User: The target is a MazG nucleotide pyrophosphohydrolase domain-containing protein from Mycobacteriales: MTTTIRDTVTAEVTDDVPDTATTLRALDPLSVAAGKHLDHLRVARVDWIRVTKVAEEAGEVVGALIKLQEGRAEFEDVRSELGDVFLAALAAADQLGLRPSDVVADRWKVVSTR

The starting binder is an antibody Fv: VH: QVQLQESGPGLVKPSETLSLTCTVSGFSVSSYALHWVRQAPGKGLEWLGVIDDDGTTYYNTPFTSRLTISVDTSKNQFSLKLSSVTAADTAVYYCARLDPMQGNHWGQGTLVTVSS VL: EIVLTQSPDFQSVTPKEKVTITCRASQSVGNQLHWYQQKPDQSPKLLIKHATELVSGIPSRFSGSGSGTDFTLTINSLEAEDAATYYCQQSYSRPPTFGQGTKLEIK

In silico complex, binder last:
């Protein structure tokens, strides 16, 4: 007789919580733009060249955070480097022919359940 | 013991350059981000700018054309120059390490009056 | 730039009473909000860092709460030595900015 709150929420998508895949589709044109930006900078369209920028930018986040912890940098520096990781990941997705919206949505389904 | 101490003239004439030095001890000027903050009499605190450990500077927008922050590692000092001053630049000037993680340290402040 | 608005501007308080000071940011600053005490003719002194973390050596009657845009400094059982001006400050983005200040006086 009693309907569970879980069943009601999953069957009834409200305006307050948009579909994750639809919300993420805004990343797809930015991914293409990030790839084109690297073309303007003359970064070669080679998988290992563009994909390893993700690791390079992740290292910059670590460096900025260490500096912040040591009083050598400011919080905005950490935010900026983290933004560069997102942009590098978007450009890597473009290089590999992936849509960021699909990749992120698929991973979130796995991660958010466990 | 971390200490910061401002020094410089207490009186500056309008249109001239305000010049202050912060002498630090207990740490190297090259190891921290270092700030200048001021407080007009009876008013709140106003951030002027910062010099990071690598010499990079950031200035608050109203001061970008008039403000220079620099460091002298050999004397363990950093400095402020504010050009073309007016009475509106009358304030107590503080040098500071604004770092909640490693410690937040202020100089005692020095009053600079801009007057004919 | 991020504007911090404190309330009230001024408060006269009887000793041992609870005092609450608020700070509202014009946009989210996460936990990058800090509280300072400034006594006459002294430099500011950090009380609370990262919204809620009591600085070592600060009396436990001081506490901070909030995140994002709405923050509160609380002084439980106010003491005479707490008469000062209190400022919130954000370190989320340059320029770091301060609230306009809240002056506390003791009756």
């Amino acid at each position: 007789m009693t309907t569970t709150i879980r069943d009601t929420v999953t069957a009834e998508v409200t305006d307050d919580v948009p579909d994750t895949a639809t919300t993420l589709r805004a990343l797809d044109p930015l991914s293409v733009a990030a790839g084109k930006h690297l073309d303007h900078l003359r970064v070669a369209r080679v998988d290992w060249i563009r994909v390893t920028k993700v690791a390079e930018e992740a290292g910059e986040v670590v460096g900025a955070l260490i500096k912040l912890q040591e009083g050598r940098a400011e919080f905005e520096d950490v935010r900026s480097e983290l933004g560069d990781v997102f942009l590098a990941a978007l450009a890597a997705a473009d290089q590999l022919g992936l849509r960021p919206s699909d990749v992120v949505a698929d991973r979130w389904k796995v991660v958010s359940t466990r | 013991q971390v200490q910061l101490q401002e020094s410089g003239p207490g009186l500056v004439k309008p249109s001239e350059t305000l010049s202050l030095t912060c002498t630090v001890s207990g740490f190297s000027v090259s190891s921290y981000a270092l700030h200048w903050v001021r407080q007009a009499p009876g008013k709140g605190l106003e951030w002027l700018g910062v010099i990071d450990d690598d010499g990079t500077t950031y200035y608050n927008t109203p001061f970008t054309s008039r403000l220079t922050i620099s460091v002298d590692t050999s004397k363990n000092q950093f400095s402020l120059k504010l050009s073309s001053v007016t009475a509106a630049d009358t304030a107590v000037y503080y040098c500071a390490r604004l770092d909640p993680m490693q410690g937040n340290h202020w100089g005692q402040g020095t009053l600079v009056t801009v007057s004919s | 730039e991020i504007v911090l608005t404190q309330s009230p501007d001024f408060q006269s308080v009887t000793p041992k009473e609870k005092v609450t000071i608020t700070c509202r940011a014009s946009q989210s600053v996460g936990n990058q909000l800090h509280w300072y005490q400034q006594k006459p003719d002294q430099s500011p002194k950090l009380l609370i860092k990262h919204a809620t973390e009591l600085v070592s050596g600060i009396p436990s009657r001081f506490s901070g709460s909030g995140s994002g845009t709405d923050f509160t400094l609380t002084i439980n059982s106010l003491e005479a030595e707490d008469a000062a001006t209190y400022y919130c400050q954000q370190s989320y983005s340059r320029p770091p900015t301060f609230g306009q200040g809240t002056k506390l006086e003791i009756k």

Where do they meet?

Expert: At the target's G71–E74 loop and the helices flanking it. The site mixes acidic E70, E74, E76 and D77 with basic R72 and R79 and aromatic F75. Binder residues carry H: or L: for the heavy or light chain, target residues have no prefix, and numbering is sequential along each chain instead of following an antibody scheme. All structures and binding effects here are computed, so they are plausible guesses, not measurements.

User: The starting design is the incumbent, meaning the best so far. Its L:R94, in CDR-L3, forms salt bridges with E74, E76 and D77, and its backbone hydrogen-bonds to E76. How would binding shift with L:R94G?

Expert: It would likely weaken sharply. No reliable bound arrangement emerges, probably because glycine removes the positive charge that pairs with this acidic cluster.

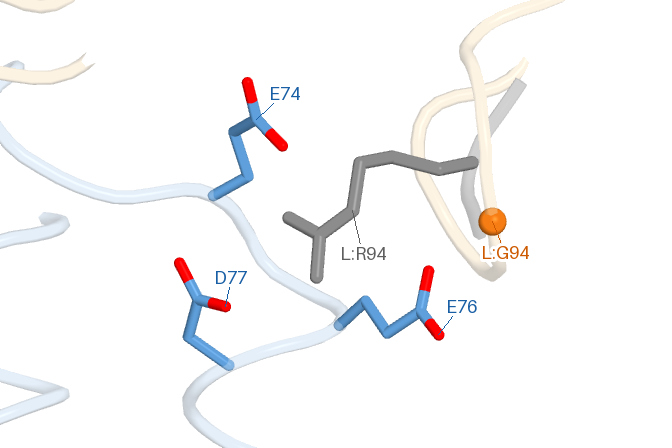
L:R94G beside E74, E76 and D77, with the old residue gray, the new one orange and the target's residues blue. Dashes in these pictures mark polar contacts in a single prediction; some don't hold up in repeat predictions, and the text doesn't count them.

User: H:Y58, in CDR-H2, only grazes D77. Would the H:Y58V variant bind better or worse than the incumbent?

Expert: Far worse, by prediction, with no convincing placement on the target. So slight a contact does not explain the loss, though the ring may support the surrounding binding surface.

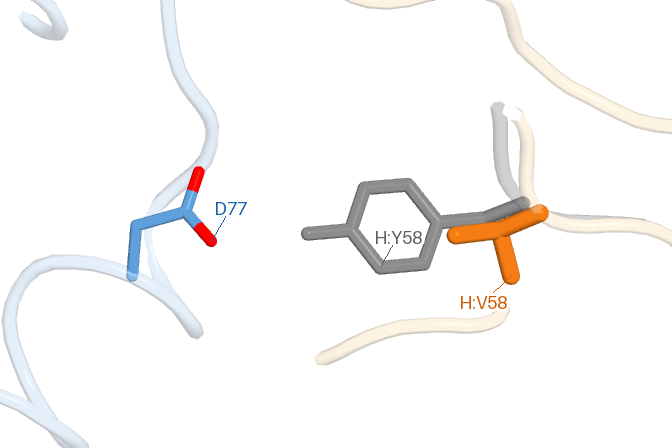
H:Y58V, shown with the target's D77.

User: H:D53 lies against R72 and forms a salt bridge with it. I need a binder at least as good as the incumbent. Does H:D53E clear that bar?

Expert: No, it is predicted to fall far short, and the complex becomes uncertain. The charge is unchanged, so the extra methylene presumably spoils the fit against R72.

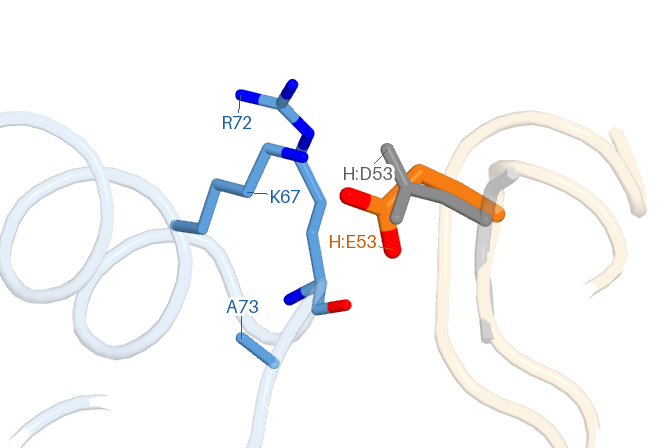
H:D53E, shown with the target's K67, R72 and A73.

User: L:S93 lightly brushes E76 and R79. How would you describe the impact of L:S93N?

Expert: Strongly negative, most likely. There is no dependable structure to read contacts from, but a larger side chain may disturb its neighbors L:Y92 and L:R94, which both engage the target.

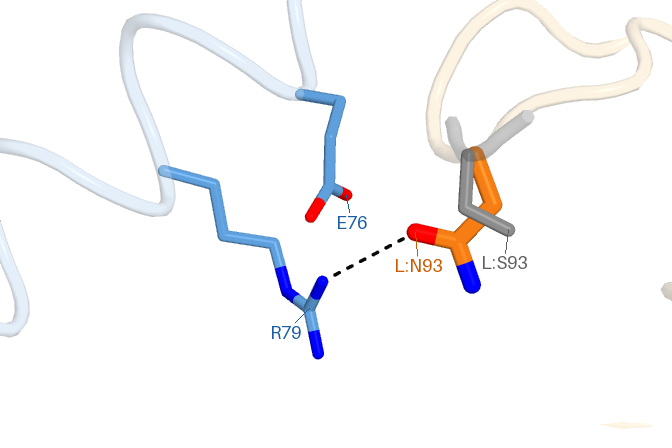
L:S93N, shown with the target's E76 and R79.

User: L:Y92 rests against F75 and R79, and its backbone hydrogen-bonds to R79. What happens to binding with L:Y92D?

Expert: It probably weakens greatly, and the antibody finds no clear position. Aspartate could in principle pair with R79, but it lacks the broad ring that seems to suit this patch, and it brings negative charge toward an already acidic site.

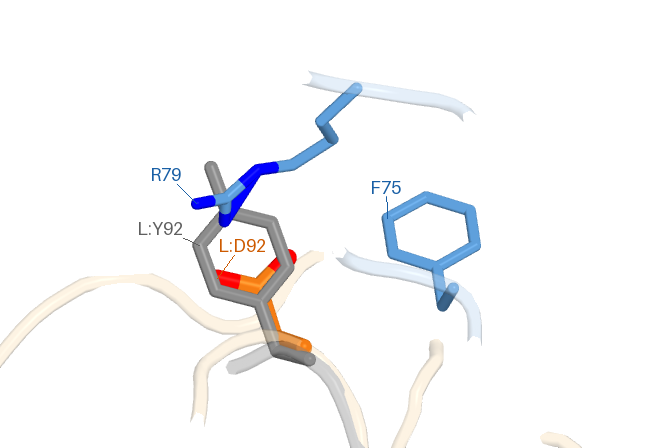
L:Y92D, shown with the target's F75 and R79.

User: In CDR-H3, H:Q102 hydrogen-bonds to the Q69 backbone and leans on E70. Is H:Q102R better or worse than the incumbent?

Expert: Much worse, as modelled, with no trustworthy complex. Arginine looks attractive beside E70, but its length and bulk may be incompatible with the backbone bond that glutamine makes.

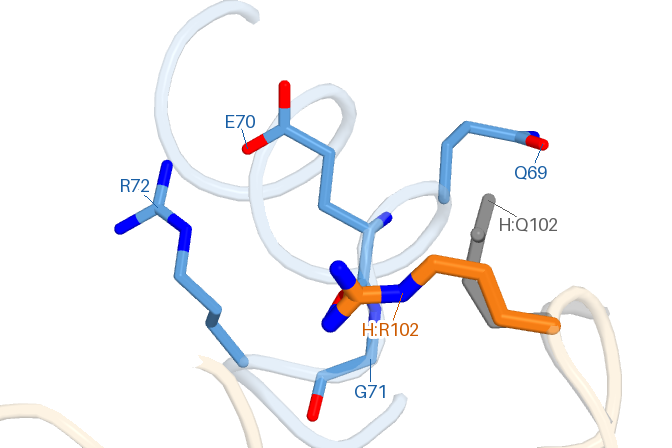
H:Q102R, shown with the target's Q69, E70, G71 and R72.

User: H:Y58N puts a small amide in place of the tyrosine that skims D77. Does it at least match the incumbent?

Expert: No, predicted binding is far poorer, and its geometry is unresolved. Neither polar asparagine nor hydrophobic valine stands in for tyrosine, suggesting that the ring's size or shape matters.

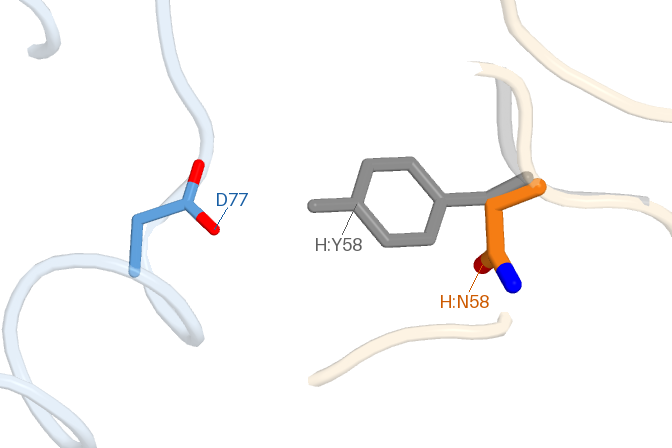
H:Y58N, shown with the target's D77.

User: L:P96 has no consistent contact with the target. What is the impact of L:P96I?

Expert: Very negative, most likely, with no well-defined complex. Direct contacts cannot account for this. Proline restricts the backbone, so it may hold CDR-L3 in the shape that presents L:Y92 and L:R94.

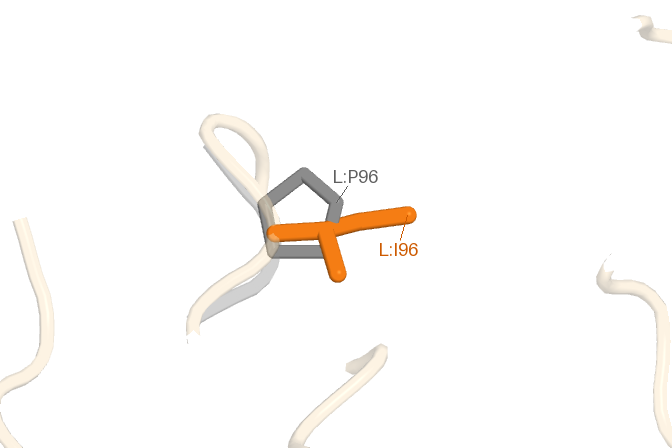
L:P96I, with no target residue near enough to draw.

User: H:D99, in CDR-H3, sits against G71 and hydrogen-bonds to its backbone. How would binding respond to H:D99S?

Expert: It would probably strengthen, so this variant becomes the incumbent. Serine only brushes Q69, E70 and G71, but H:A33 now meets R72, while H:M101 gains a backbone-to-backbone hydrogen bond with Q69 and contact with E70. H:Q102 loses its hold on Q69 and E70. A smaller, neutral residue may let the heavy chain settle more comfortably around the target loop.

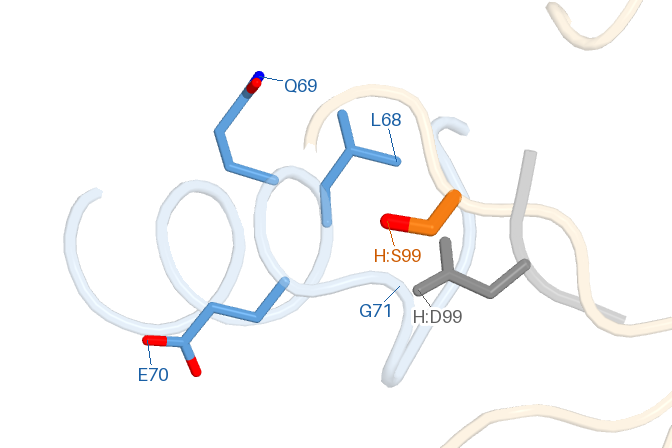
H:D99S, shown with the target's L68, Q69, E70 and G71.

User: Given that light contact with Q69, E70 and G71, would H:S99T bind better or worse than the new incumbent?

Expert: Worse, by prediction, so serine stays. Threonine presses on G71, while H:A33 loses R72, H:V50 loses E74 and H:M101 loses its backbone bond to Q69. The added methyl group may push the surfaces apart.

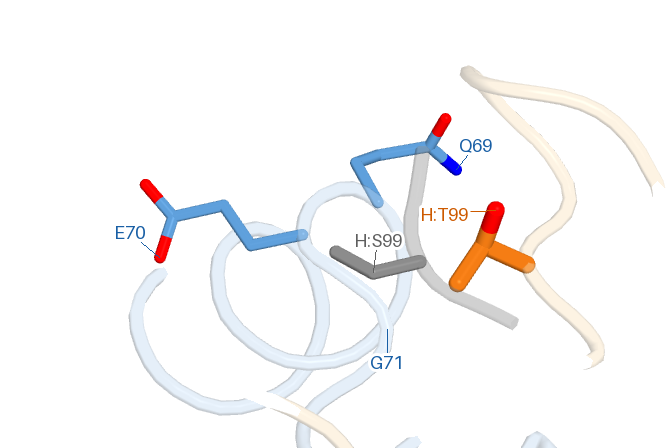
H:S99T, shown with the target's Q69, E70 and G71.

User: H:D52, in CDR-H2, sits close to the like charges of E74 and D77. Is H:D52N at least as good as the incumbent?

Expert: Yes, it is predicted to surpass it, and the mutation is carried forward with H:D99S. Asparagine hydrogen-bonds to E74, although a bond from L:S93 to R79 is lost. The amide keeps roughly the same shape and probably turns repulsion into attraction.

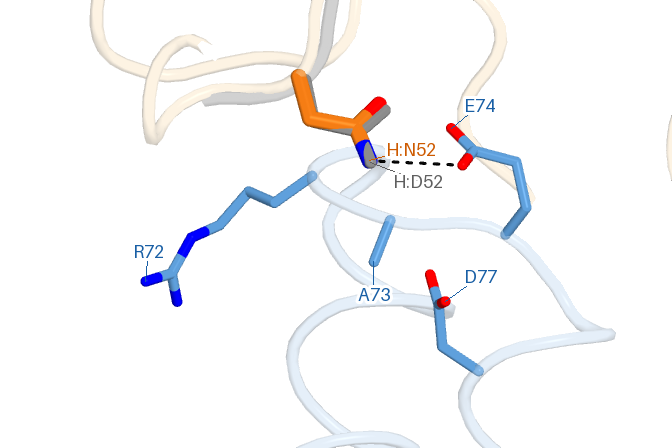
H:D52N, shown with the target's R72, A73, E74 and D77.

User: L:S93 now makes only glancing contact with E76 and R79. What effect does L:S93W have?

Expert: A negative one, most likely, so serine remains. Tryptophan lies against R79, but L:Y92 loses its hydrogen bond to that residue. Together with L:S93N, this suggests that the position suits a small side chain.

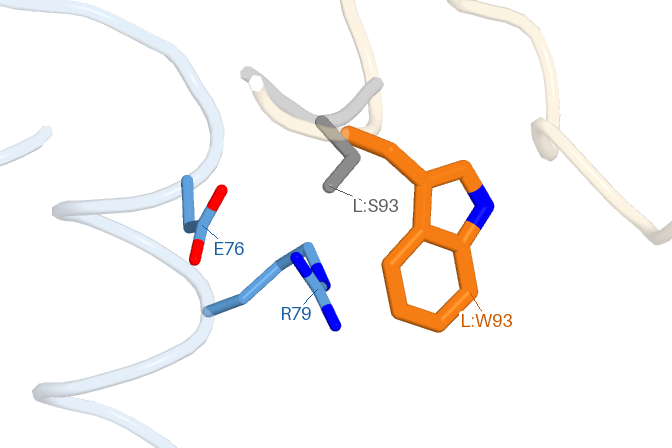
L:S93W, shown with the target's E76 and R79.

User: H:M101 rests on Q69, and their backbones share a hydrogen bond. How would binding change with H:M101Q?

Expert: It would probably strengthen, and the mutation joins the incumbent. Glutamine still rests on Q69 without that bond, and H:S99 also loses a bond to the Q69 backbone. In exchange, H:Q102 recovers its Q69 backbone bond and E70 contact, and L:S93 bonds to R79 again. The benefit may come from this rearrangement more than from glutamine's own contact.

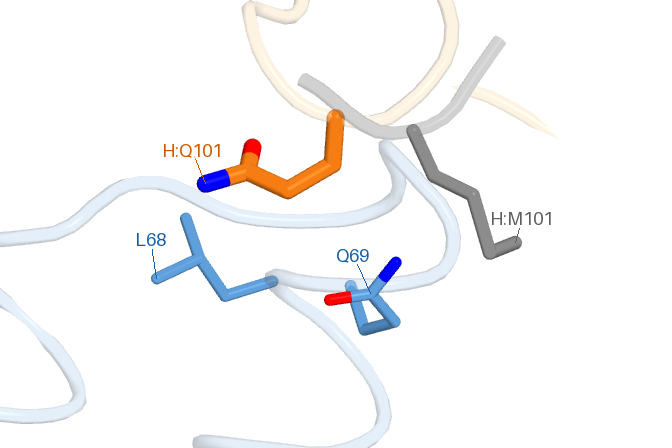
H:M101Q, shown with the target's L68 and Q69.

User: L:G30, in CDR-L1, makes no lasting target contact. Does L:G30S bind better or worse than the incumbent?

Expert: Neither; it is predicted to be about the same and is not kept. Serine also stays clear of the target, so it presumably has little to add or disrupt.

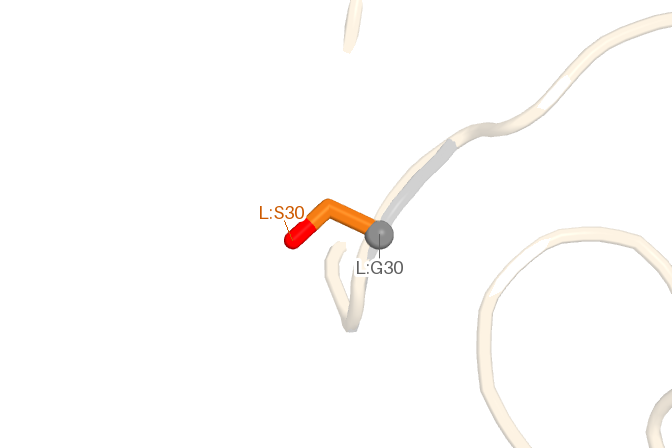
L:G30S, with no target residue near enough to draw.

User: H:N104, in CDR-H3, has no regular partner on the target. Does H:N104D meet the incumbent's standard?

Expert: Yes, it is expected to match it, which leaves the incumbent unchanged. Aspartate finds no partner either, and its charge is probably too far from the acidic site to matter.

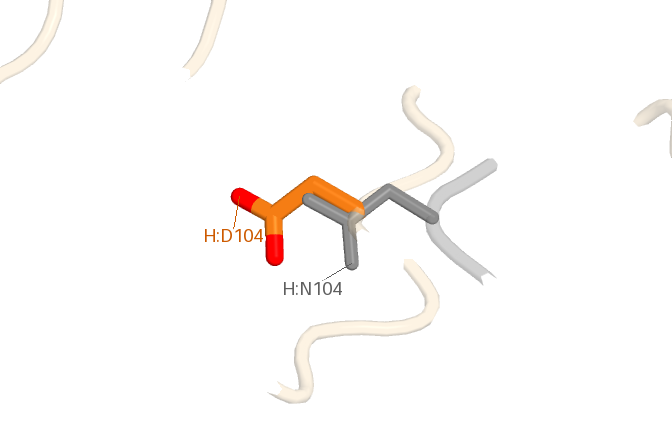
H:N104D, with no target residue near enough to draw.

User: In the incumbent, H:Y58 grazes E74 and D77. How would you describe the impact of H:Y58K?

Expert: Negative, most likely, so tyrosine stays. Lysine forms no stable contact with either acid, and although L:R94 gains packing against E74, H:N52 loses its hydrogen bond there. As with valine and asparagine, the missing ring may leave neighboring residues less well supported.

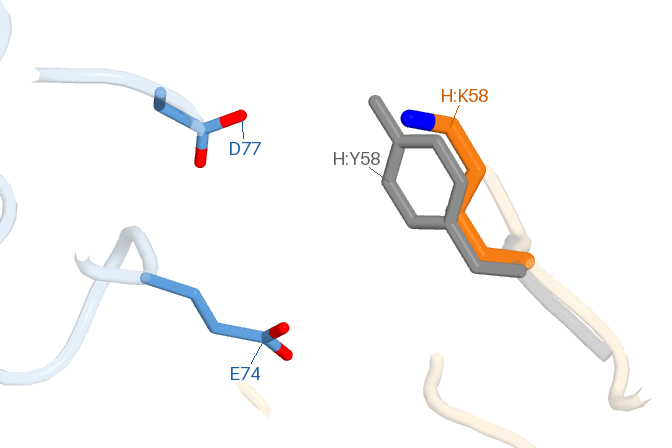
H:Y58K, shown with the target's E74 and D77.

User: H:T56, in CDR-H2, does not consistently touch the target. How would binding shift with H:T56I?

Expert: It would probably not shift, and the incumbent stands. Isoleucine makes no persistent contact either, so its hydrophobic surface apparently goes unused.

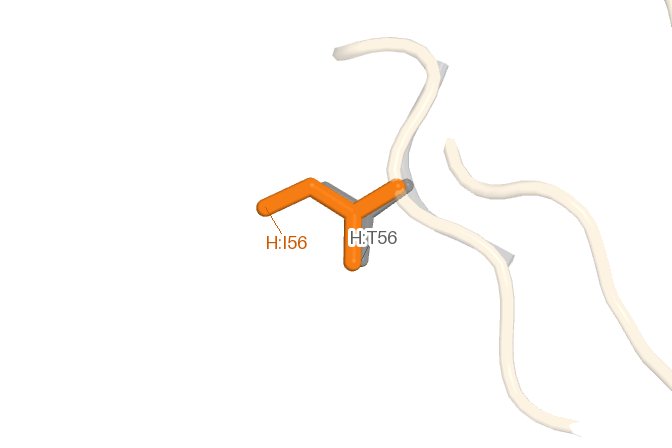
H:T56I, with no target residue near enough to draw.

User: Which design comes out best overall?

Expert: The one carrying H:D52N, H:D99S and H:M101Q. It is predicted to bind far better than the starting design, with moderate confidence in the modelled interface.

Its sequence is: VH: QVQLQESGPGLVKPSETLSLTCTVSGFSVSSYALHWVRQAPGKGLEWLGVINDDGTTYYNTPFTSRLTISVDTSKNQFSLKLSSVTAADTAVYYCARLSPQQGNHWGQGTLVTVSS VL: EIVLTQSPDFQSVTPKEKVTITCRASQSVGNQLHWYQQKPDQSPKLLIKHATELVSGIPSRFSGSGSGTDFTLTINSLEAEDAATYYCQQSYSRPPTFGQGTKLEIK

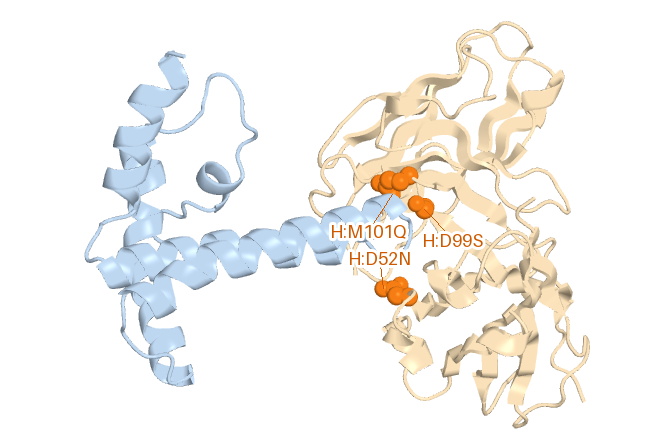
The whole final complex, with the target pale blue, the binder pale orange and the side chains that differ from the start as orange spheres.

User: What does this target want from a binder?

Expert: On the light chain, the predictions favor positively charged L:R94 against E74, E76 and D77, and aromatic L:Y92 against F75 and R79, with L:Q32 also touching F75. Small L:S93 bonds to R79, and L:P96 probably maintains the loop's shape.

On the heavy chain, they favor the short acid H:D53 at R72, but neutral polar residues nearby: H:N52 facing E74, small H:S99 by the target loop, and H:Q101 and H:Q102 along Q69 and E70. H:Y32 and the H:A33 backbone hold G71, though no variant tests them, and H:Y58 is preferred despite its faint contacts.

The predictions argue against acids at H:52, H:99 and L:92, against enlarging H:D53, H:S99, H:Q102 or L:S93, and against adding positive charge merely because a target acid is close. The mutations at L:G30, H:T56 and H:N104 make little computed difference, but sparse contact alone does not make a position free to change.